Side-chain recognition between a minibinder and a TNase-like domain-containing protein

The target, a TNase-like domain-containing protein from Alphaproteobacteria (possibly a single domain of it): MPRLDCALPIARTCLTRFLAAGLLAAGLALPVGAAERLDGPYPADVLEVVDGDTLLVRARIWLGTDVTVAVRLRGIDAPEARGRCPAERDLARKATRRLGDLVADGSVHLTAITGDKYGGRVVATVTGSDGRVIADDLLGEGLARPYAGRARAGWCGG

The starting binder, 65 residues long: QNHPLASAEQLRQLARFFGNRFIVTTPNGTMRVRKTEDGKILEVEADYIDEDGNRVREVFELPLQ

Structure prediction before any mutation:
Amino acid sequence: MPRLDCALPIARTCLTRFLAAGLLAAGLALPVGAAERLDGPYPADVLEVVDGDTLLVRARIWLGTDVTVAVRLRGIDAPEARGRCPAERDLARKATRRLGDLVADGSVHLTAITGDKYGGRVVATVTGSDGRVIADDLLGEGLARPYAGRARAGWCGG
Amino acid sequence: QNHPLASAEQLRQLARFFGNRFIVTTPNGTMRVRKTEDGKILEVEADYIDEDGNRVREVFELPLQ
């Protein structure tokens, strides 16, 4: 009786908690991002800087469950480490080093996660602990360029 | 279909969002997950500690339909 006595506090609080929990669970079960993307935000630990636009991260998706996956930074294209010319290869090393500096505290947030059908990775917006979108810093420093843009001169000049 | 580290439904949901290759980490172990090229099967390599304290390494397949 005392442990199940919902007459006063449990009747009001239990019903409210059940309704609130039920609404939250139903809301969380809605597949809003299933057609296009997983909105986030999801906290993640940075495990490795792969190159100037790709991180290996361990993201907390559900309580008690982490997912380790390669994440491409949405909206940018960094120079390739195997680029055609020494200038592109040098810029690729600078971009990789700068990305490492931007994520040096090892913590980021992922939003707008979509699958990459061909690469074994995902594409996401990655925000640093300072609240800045990391891709914007790389763009502003000339270490990356917009990804979906028109064809542009290569990284090799000319 | 309910593996000790993750349910079939959890693995299918993760594959919808995390693509063709990812690692799931739980307190009890890890699963390396790969979707086959035809998109019909998840191949899972699990490495975990069972309830008796033994390390278990196993591979299984999970249909996506």
């Amino acid at each position: 009786m005392p442990r199940l006595d919902c007459a006063l506090p449990i009747a009001r609080t239990c019903l409210t908690r059940f309704l609130a929990a039920g609404l939250l669970a139903a809301g969380l079960a809605l597949p809003v991002g299933a057609a296009e993307r997983l909105d986030g935000p999801y906290p993640a630990d940075v495990l490795e800087v792969v190159d100037g636009d790709t991180l290996l991260v361990r993201a907390r998706i559900w309580l008690g469950t982490d997912v380790t996956v390669a994440v491409r930074l949405r909206g940018i294209d960094a120079p390739e480490a195997r680029g055609r010319c020494p200038a592109e290869r040098d810029l690729a090393r600078k971009a990789t080093r700068r990305l490492g500096d931007l994520v040096a505290d090892g913590s980021v947030h992922l939003t707008a996660i979509t699958g990459d059908k061909y690469g074994g990775r995902v594409v996401a917006t990655v925000t640093g602990s300072d609240g800045r979108v990391i891709a914007d810093d790389l763009l502003g420093e000339g270490l990356a360029r917009p990804y979906a843009g028109r064809a542009r001169a290569g990284w090799c000049g000319g | 279909q309910n593996h000790p580290l993750a349910s079939a439904e959890q693995l299918r949901q993760l594959a919808r969002f995390f693509g063709n290759r990812f690692i799931v980490t739980t307190p009890n172990g890890t699963m390396r997950v790969r979707k086959t090229e035809d998109g019909k099967i998840l191949e899972v390599e699990a490495d975990y500690i069972d309830e008796d304290g033994n390390r278990v390494r196993e591979v299984f397949e999970l249909p996506l339909q």

The site on the target combines a strand edge at Asp66 and Thr68, a nonpolar surface formed by Leu38, Ile61, Trp62, Val67, Val69 and Val122, and flanking loops around Glu36 and Gly120. The binder's first strand pairs with that edge through the backbones of Ile23 and Thr25, while its Leu14, Phe17, Phe18 and Phe22 cover the nonpolar surface.

Computation, rather than experiment, supplies every structure and binding outcome described here. Each candidate is made from, and compared with, the best design so far, called the template.

1. F17Q/R21S/F22N edits the binder's first helix and first strand. Phe17 rests against target Arg37 and Leu38, Arg21 grazes target Val69 and Gly120, and Phe22 covers target Val67 and Val69. With these edits on the binder, predicted binding is far down from the template, which stays in place. The candidate has no reliable placement on the target. Exchanging aromatic rings for amides probably removes needed nonpolar surface, although no single edit can be blamed.

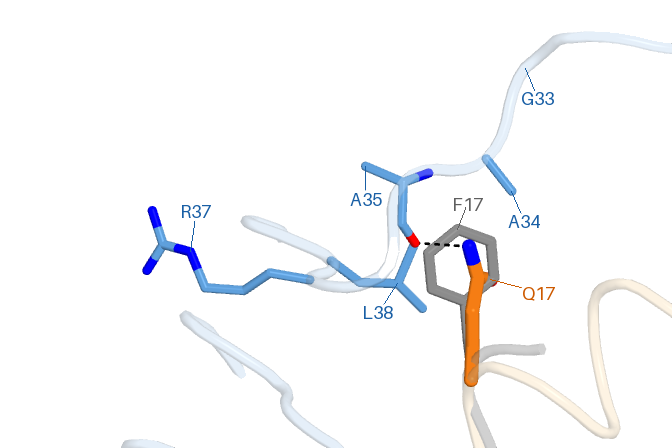
The F17Q edit, with the old side chain in gray, the new one in orange, and target residues, including Arg37 and Leu38, in blue. Only one of the repeated predictions is pictured each time, with dashes for its possible hydrogen bonds; the text follows the consensus of the predictions, so the two can differ.

2. Q13Y replaces a glutamine in the binder's first helix that only brushes target Trp62. The edit seems to help predicted binding, and this candidate becomes the template. Tyr13 now lies against the tryptophan. A broad aromatic ring plausibly covers the indole better than a flexible, polar amide does.

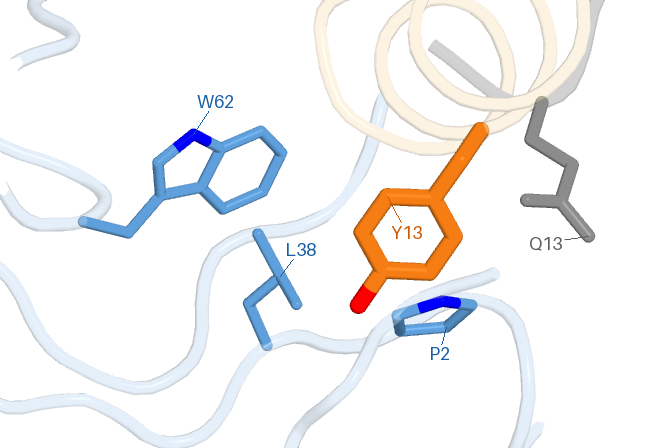
The Q13Y edit, with target Pro2, Leu38 and Trp62.

3. F22Y adds a hydroxyl to the binder's first-strand ring that covers target Val67 and Val69. Carrying this edit, the modelled complex appears less stable than the template, and Phe22 is retained. Tyr22 keeps Val67 but loses Val69, while binder Tyr13 gains contact with target Leu38. The hydroxyl may unsettle the ring's fit over the valines in this particular background.

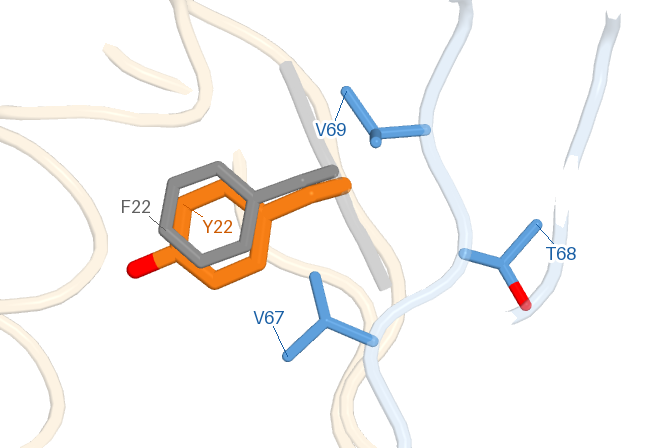
The F22Y edit, with target Val67, Thr68 and Val69.

4. R16D reverses the charge of a binder helix residue that makes only glancing contact with target Glu36. Its effect on this binder is to lower predicted affinity, so the template stands. Asp16 finds no lasting partner, the binder shifts on the target, and its Phe18 loses contact with target Ile113. Repulsion between the new carboxylate and Glu36 is a reasonable explanation.

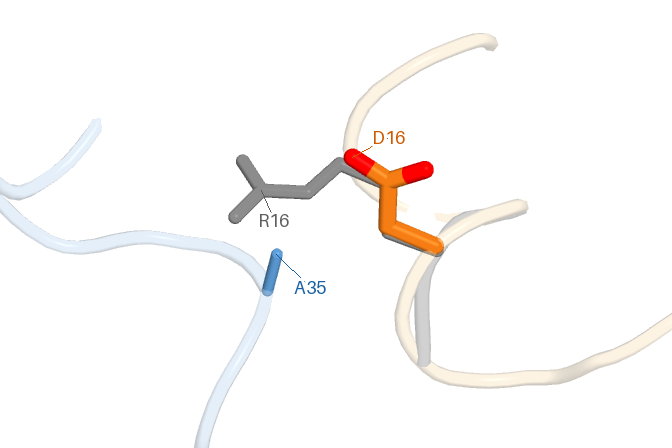
The R16D edit, with target Ala35 and the earlier binder superposed on the new pose.

5. R16H puts histidine in place of the same binder arginine, at the fringe of target Glu36. In the prediction, the mutant looks like an even trade, and it is not adopted. His16 lightly contacts target Ala35. A mostly neutral side chain apparently serves about as well as arginine in this template, which suggests that aspartate's drawback goes beyond the loss of a positive charge.

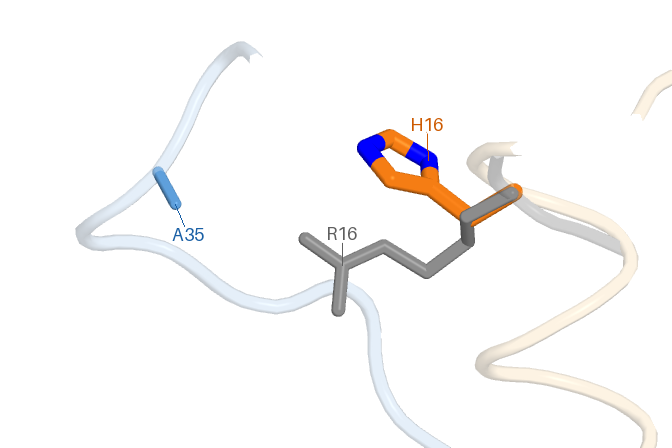
The R16H edit, with target Ala35 and the earlier binder superposed on the new pose.

6. N20D alters a binder loop residue that hydrogen-bonds to the backbone of target Gly120. With aspartate on the binder, predicted binding is up, and the edit joins the template. Asp20 bonds to the same backbone, so the contacts alone do not explain the gain. A carboxylate may accept that hydrogen bond more strongly, and it may suit a target loop that carries Lys117 and Arg121.

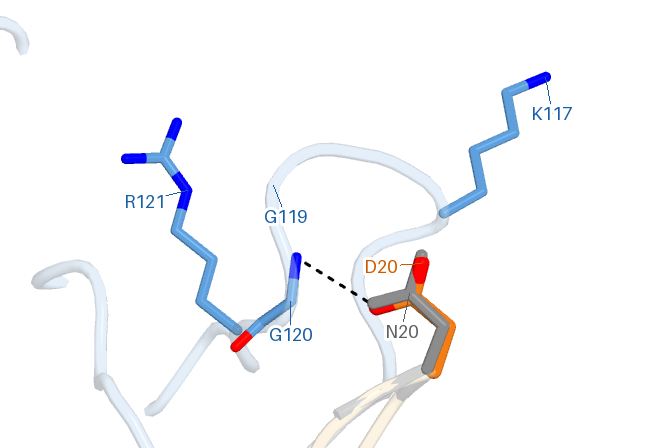
The N20D edit, with target Lys117, Gly119, Gly120 and Arg121.

7. Q10K/F22Y/E61R changes binder Gln10, which leans from the helix onto target Trp62; Phe22, over target Val67 and Val69; and Glu61, a fourth-strand residue with no steady target contact. The combination seems to help predicted binding, and all three edits are carried forward. Lys10 stays against Trp62 and adds a hydrogen bond to target Thr65, Tyr22 now reaches both valines, and Arg61 remains unengaged. The new bond is a plausible contributor, especially since F22Y alone is unfavorable in candidate 3, but the credit cannot be divided.

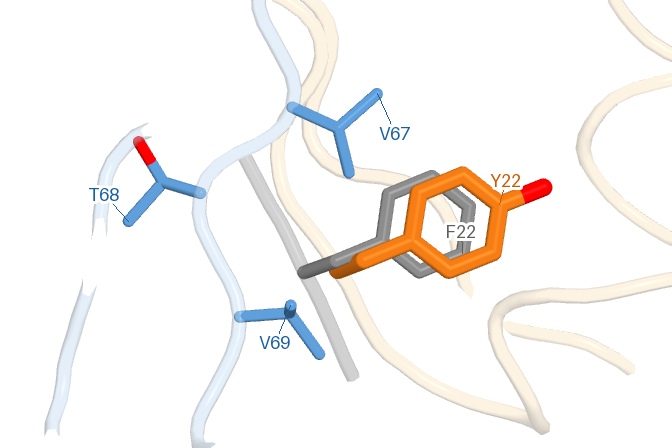
The F22Y edit in candidate 7, with target Val67, Thr68 and Val69.

8. F17M/D20A/R21K edits the stretch joining the binder's helix to its strand. Phe17 lies along target Glu36, Arg37 and Leu38; Asp20 touches target Gly119 and bonds to the Gly120 backbone; and Arg21 rests on Gly120. Carrying these edits, the modelled complex appears far less stable than the template and is set aside. Met17 keeps the ring's partners, but Ala20 loses the hydrogen bond, and both it and Lys21 merely skim the target. Binder Phe18 also loses target Ile113, and binder Tyr22 loses target Val69. A looser hold on the glycine loop may spread to the nonpolar core, though the edits are not separated.

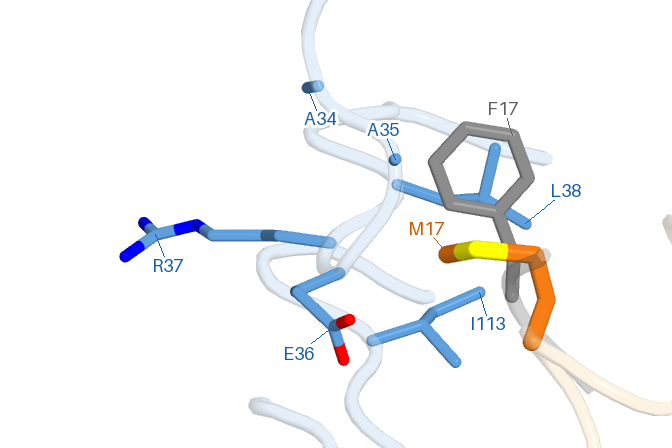
The F17M edit, with target residues including Glu36, Arg37, Leu38 and Ile113.

9. R16G removes the side chain of binder Arg16, which in the current template forms a salt bridge with target Glu36. The edit lowers predicted affinity sharply, and arginine stays. Gly16 hardly reaches the glutamate. Losing the charge pair may contribute, but histidine is tolerated here in an earlier template, so glycine's tendency to destabilize helices is also a likely factor.

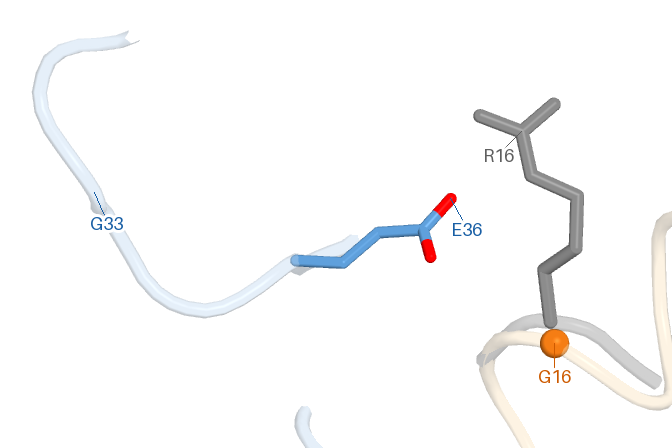
The R16G edit, with target Gly33 and Glu36.

10. R21A shortens the binder's first-strand arginine that rests on target Gly120. The mutant looks like a large step backward in predicted binding and is not kept. Ala21 makes only faint contact with target Val69 and Gly120. Glycine leaves its backbone exposed, and a long arginine probably covers that surface in a way a methyl group cannot.

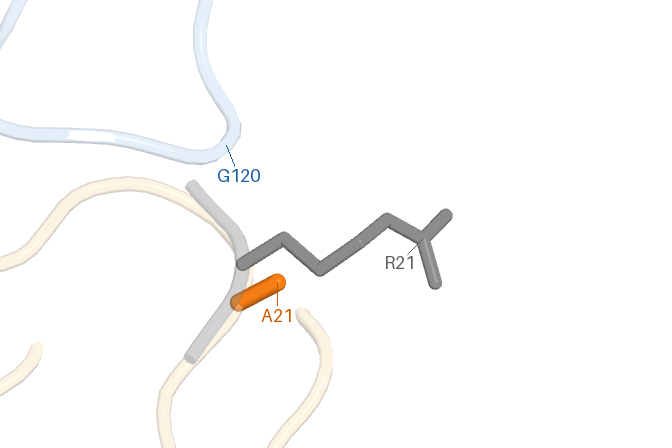
The R21A edit, with target Gly120.

11. K10Q/Y13I/Y22F returns two binder positions to their starting residues and puts a branched side chain in the helix. Lys10 and Tyr13 both contact target Trp62, Lys10 also bonds to target Thr65, and Tyr22 covers target Val67 and Val69. With these edits on the binder, predicted binding is far down, and the template is unchanged. Gln10 and Ile13 scarcely meet Trp62, and the Thr65 bond is gone. Phe22 keeps both valines, and binder Thr25 gains target Arg58. The contacts point to poorer coverage around the tryptophan, without isolating an edit.

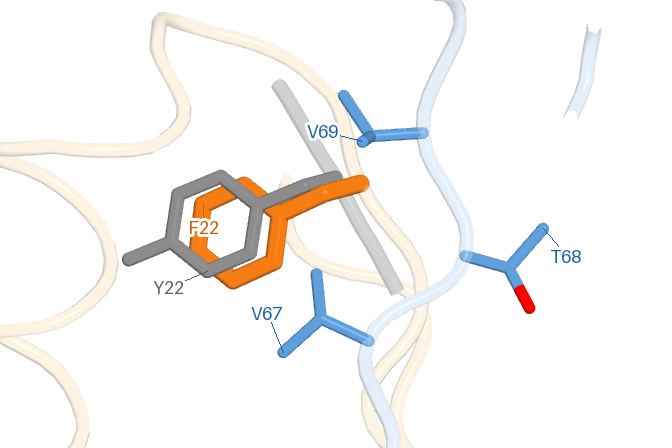
The Y22F edit, with target Val67, Thr68 and Val69.

12. R16H/F17G/Y22R replaces binder Arg16, paired with target Glu36; Phe17, spanning target Glu36 through Leu38; and Tyr22, over target Val67 and Val69. The combination seems to hurt predicted binding severely and is discarded. No dependable bound arrangement emerges. Placing glycine in the helix and a charge over the valines, each at the expense of a ring, could both be costly.

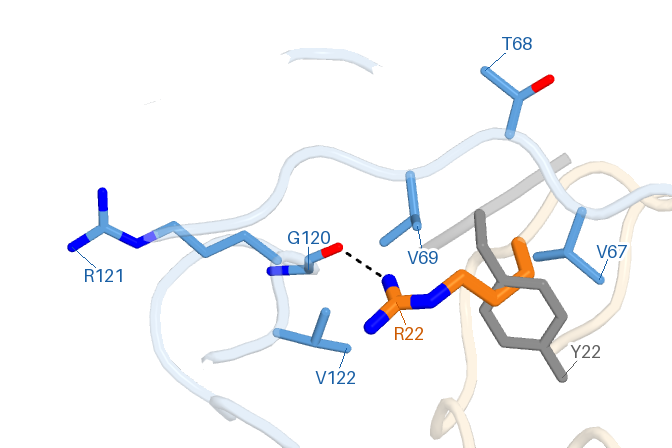
The Y22R edit, with target residues including Val67, Val69 and Val122.

13. V59T changes a valine in the binder's fourth strand that has no persistent contact with the target. Carrying it, the modelled complex appears about as stable as the template, which is retained. Thr59 also stays out of the interface, as might be expected of a similarly shaped replacement. Elsewhere, binder Tyr13 gains target Leu38 and binder Arg16 loses its salt bridge to target Glu36. Either these changes offset each other or the bridge itself contributes only modestly.

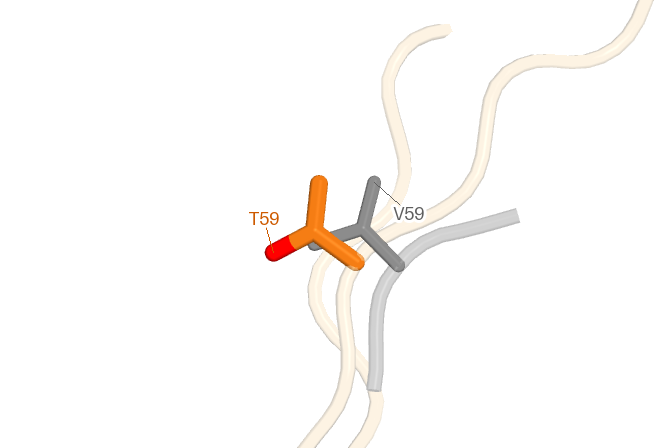
The V59T edit, with no target residue near enough to be drawn.

14. L14Q puts an amide where the binder's helix presents leucine to target Trp62 and Val67. The edit greatly lowers predicted affinity, and leucine stays. The binder can no longer be placed with confidence. Glutamine probably pays to shed water between these nonpolar side chains without finding hydrogen bonds in return.

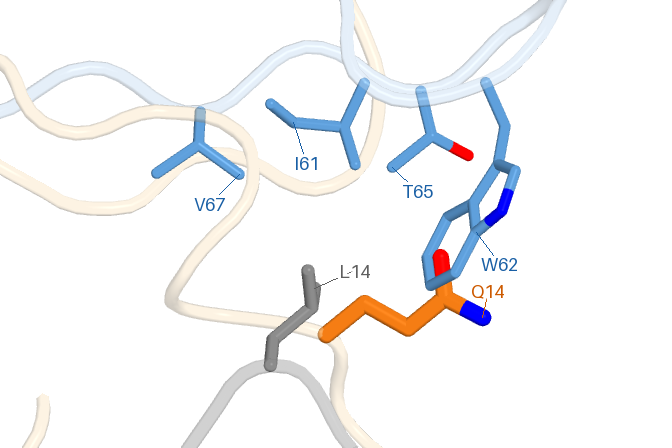
The L14Q edit, superposed on the earlier design's pose, with target Ile61, Trp62, Thr65 and Val67.

15. N2D/I23T/V59T changes binder Asn2, in a loop, and Val59, neither in steady contact with the target, along with Ile23, whose backbone pairs with target Thr68. The mutant looks like an improvement in predicted binding and becomes the template. Thr23 keeps the backbone bond, Asp2 and Thr59 remain unengaged, and binder Thr25 gains contact with target Arg58. Threonine preserves the branched shape that suits a strand and may adjust the pairing, but the contacts do not clearly explain the gain or assign it to one edit.

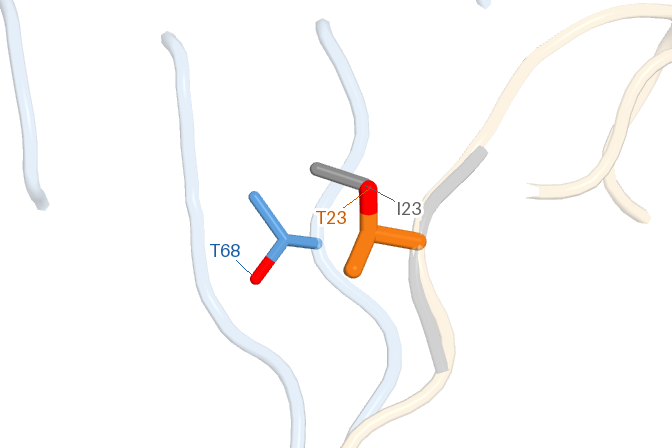
The I23T edit, with target Thr68.

16. F17S replaces binder Phe17, which lies along target Glu36, Arg37 and Leu38 and now shares a backbone hydrogen bond with target Gly115. With serine on the binder, predicted binding is far down, and the template stands. Ser17 retains only Leu38, and binder Lys10 loses its bond to target Thr65. A small polar side chain probably cannot fill the ring's space, consistent with the poor showing of the combinations that contain Gln17 or Gly17.

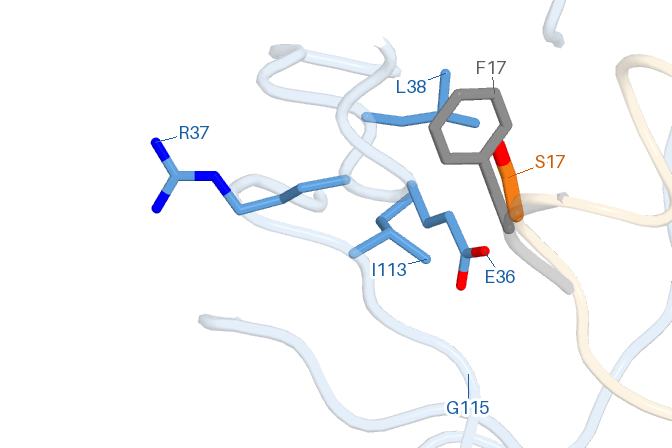
The F17S edit, with target Glu36, Arg37, Leu38, Ile113 and Gly115.

The best design overall is candidate 15, which carries N2D/Q10K/Q13Y/N20D/F22Y/I23T/V59T/E61R. Its predicted binding is far better than that of the starting binder, and its interface is modelled with confidence.

Its sequence: QDHPLASAEKLRYLARFFGDRYTVTTPNGTMRVRKTEDGKILEVEADYIDEDGNRVRETFRLPLQ

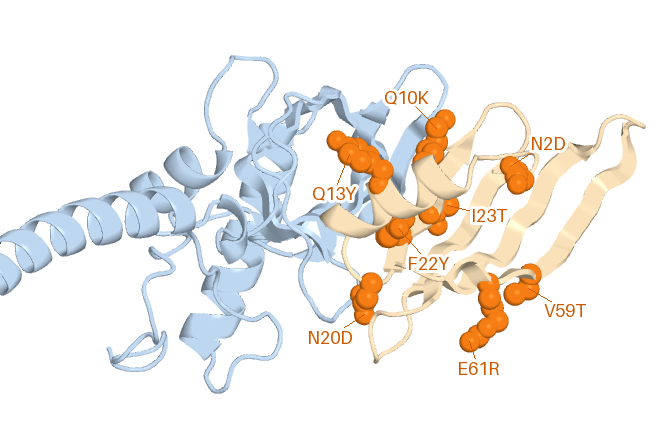
The whole final complex, with the target in pale blue, the binder in pale orange, and side chains that differ from the start as orange spheres.

Against this target, the predictions favor a nonpolar core beside a paired strand. On the binder, that means leucine at 14 against target Trp62 and Val67, phenylalanine at 17 along target Glu36 through Leu38, and tyrosine at 13 over target Trp62 and Leu38. Position 22 suits an aromatic ring that reaches both target Val67 and Val69, with no clear advantage for tyrosine. Binder Phe18 sits centrally on the nonpolar surface, although no candidate tests it. Binder positions 23 and 25 pair with target Thr68 and Asp66 through their backbones, and threonine is compatible with both.

Around that core, the predictions favor binder Asp20 and a long Arg21 at the target's Gly120 loop. The best design also offers Lys10 to target Thr65 and Arg16 to target Glu36, though the separate worth of those polar contacts is less certain. The changes to avoid are a polar replacement for binder Leu14, a small polar one for Phe17, aspartate or glycine at 16, and truncation of Arg21. On the weaker evidence of combined edits, the predictions also disfavor giving up the rings at 13 and 22 or the hydrogen bond at 20.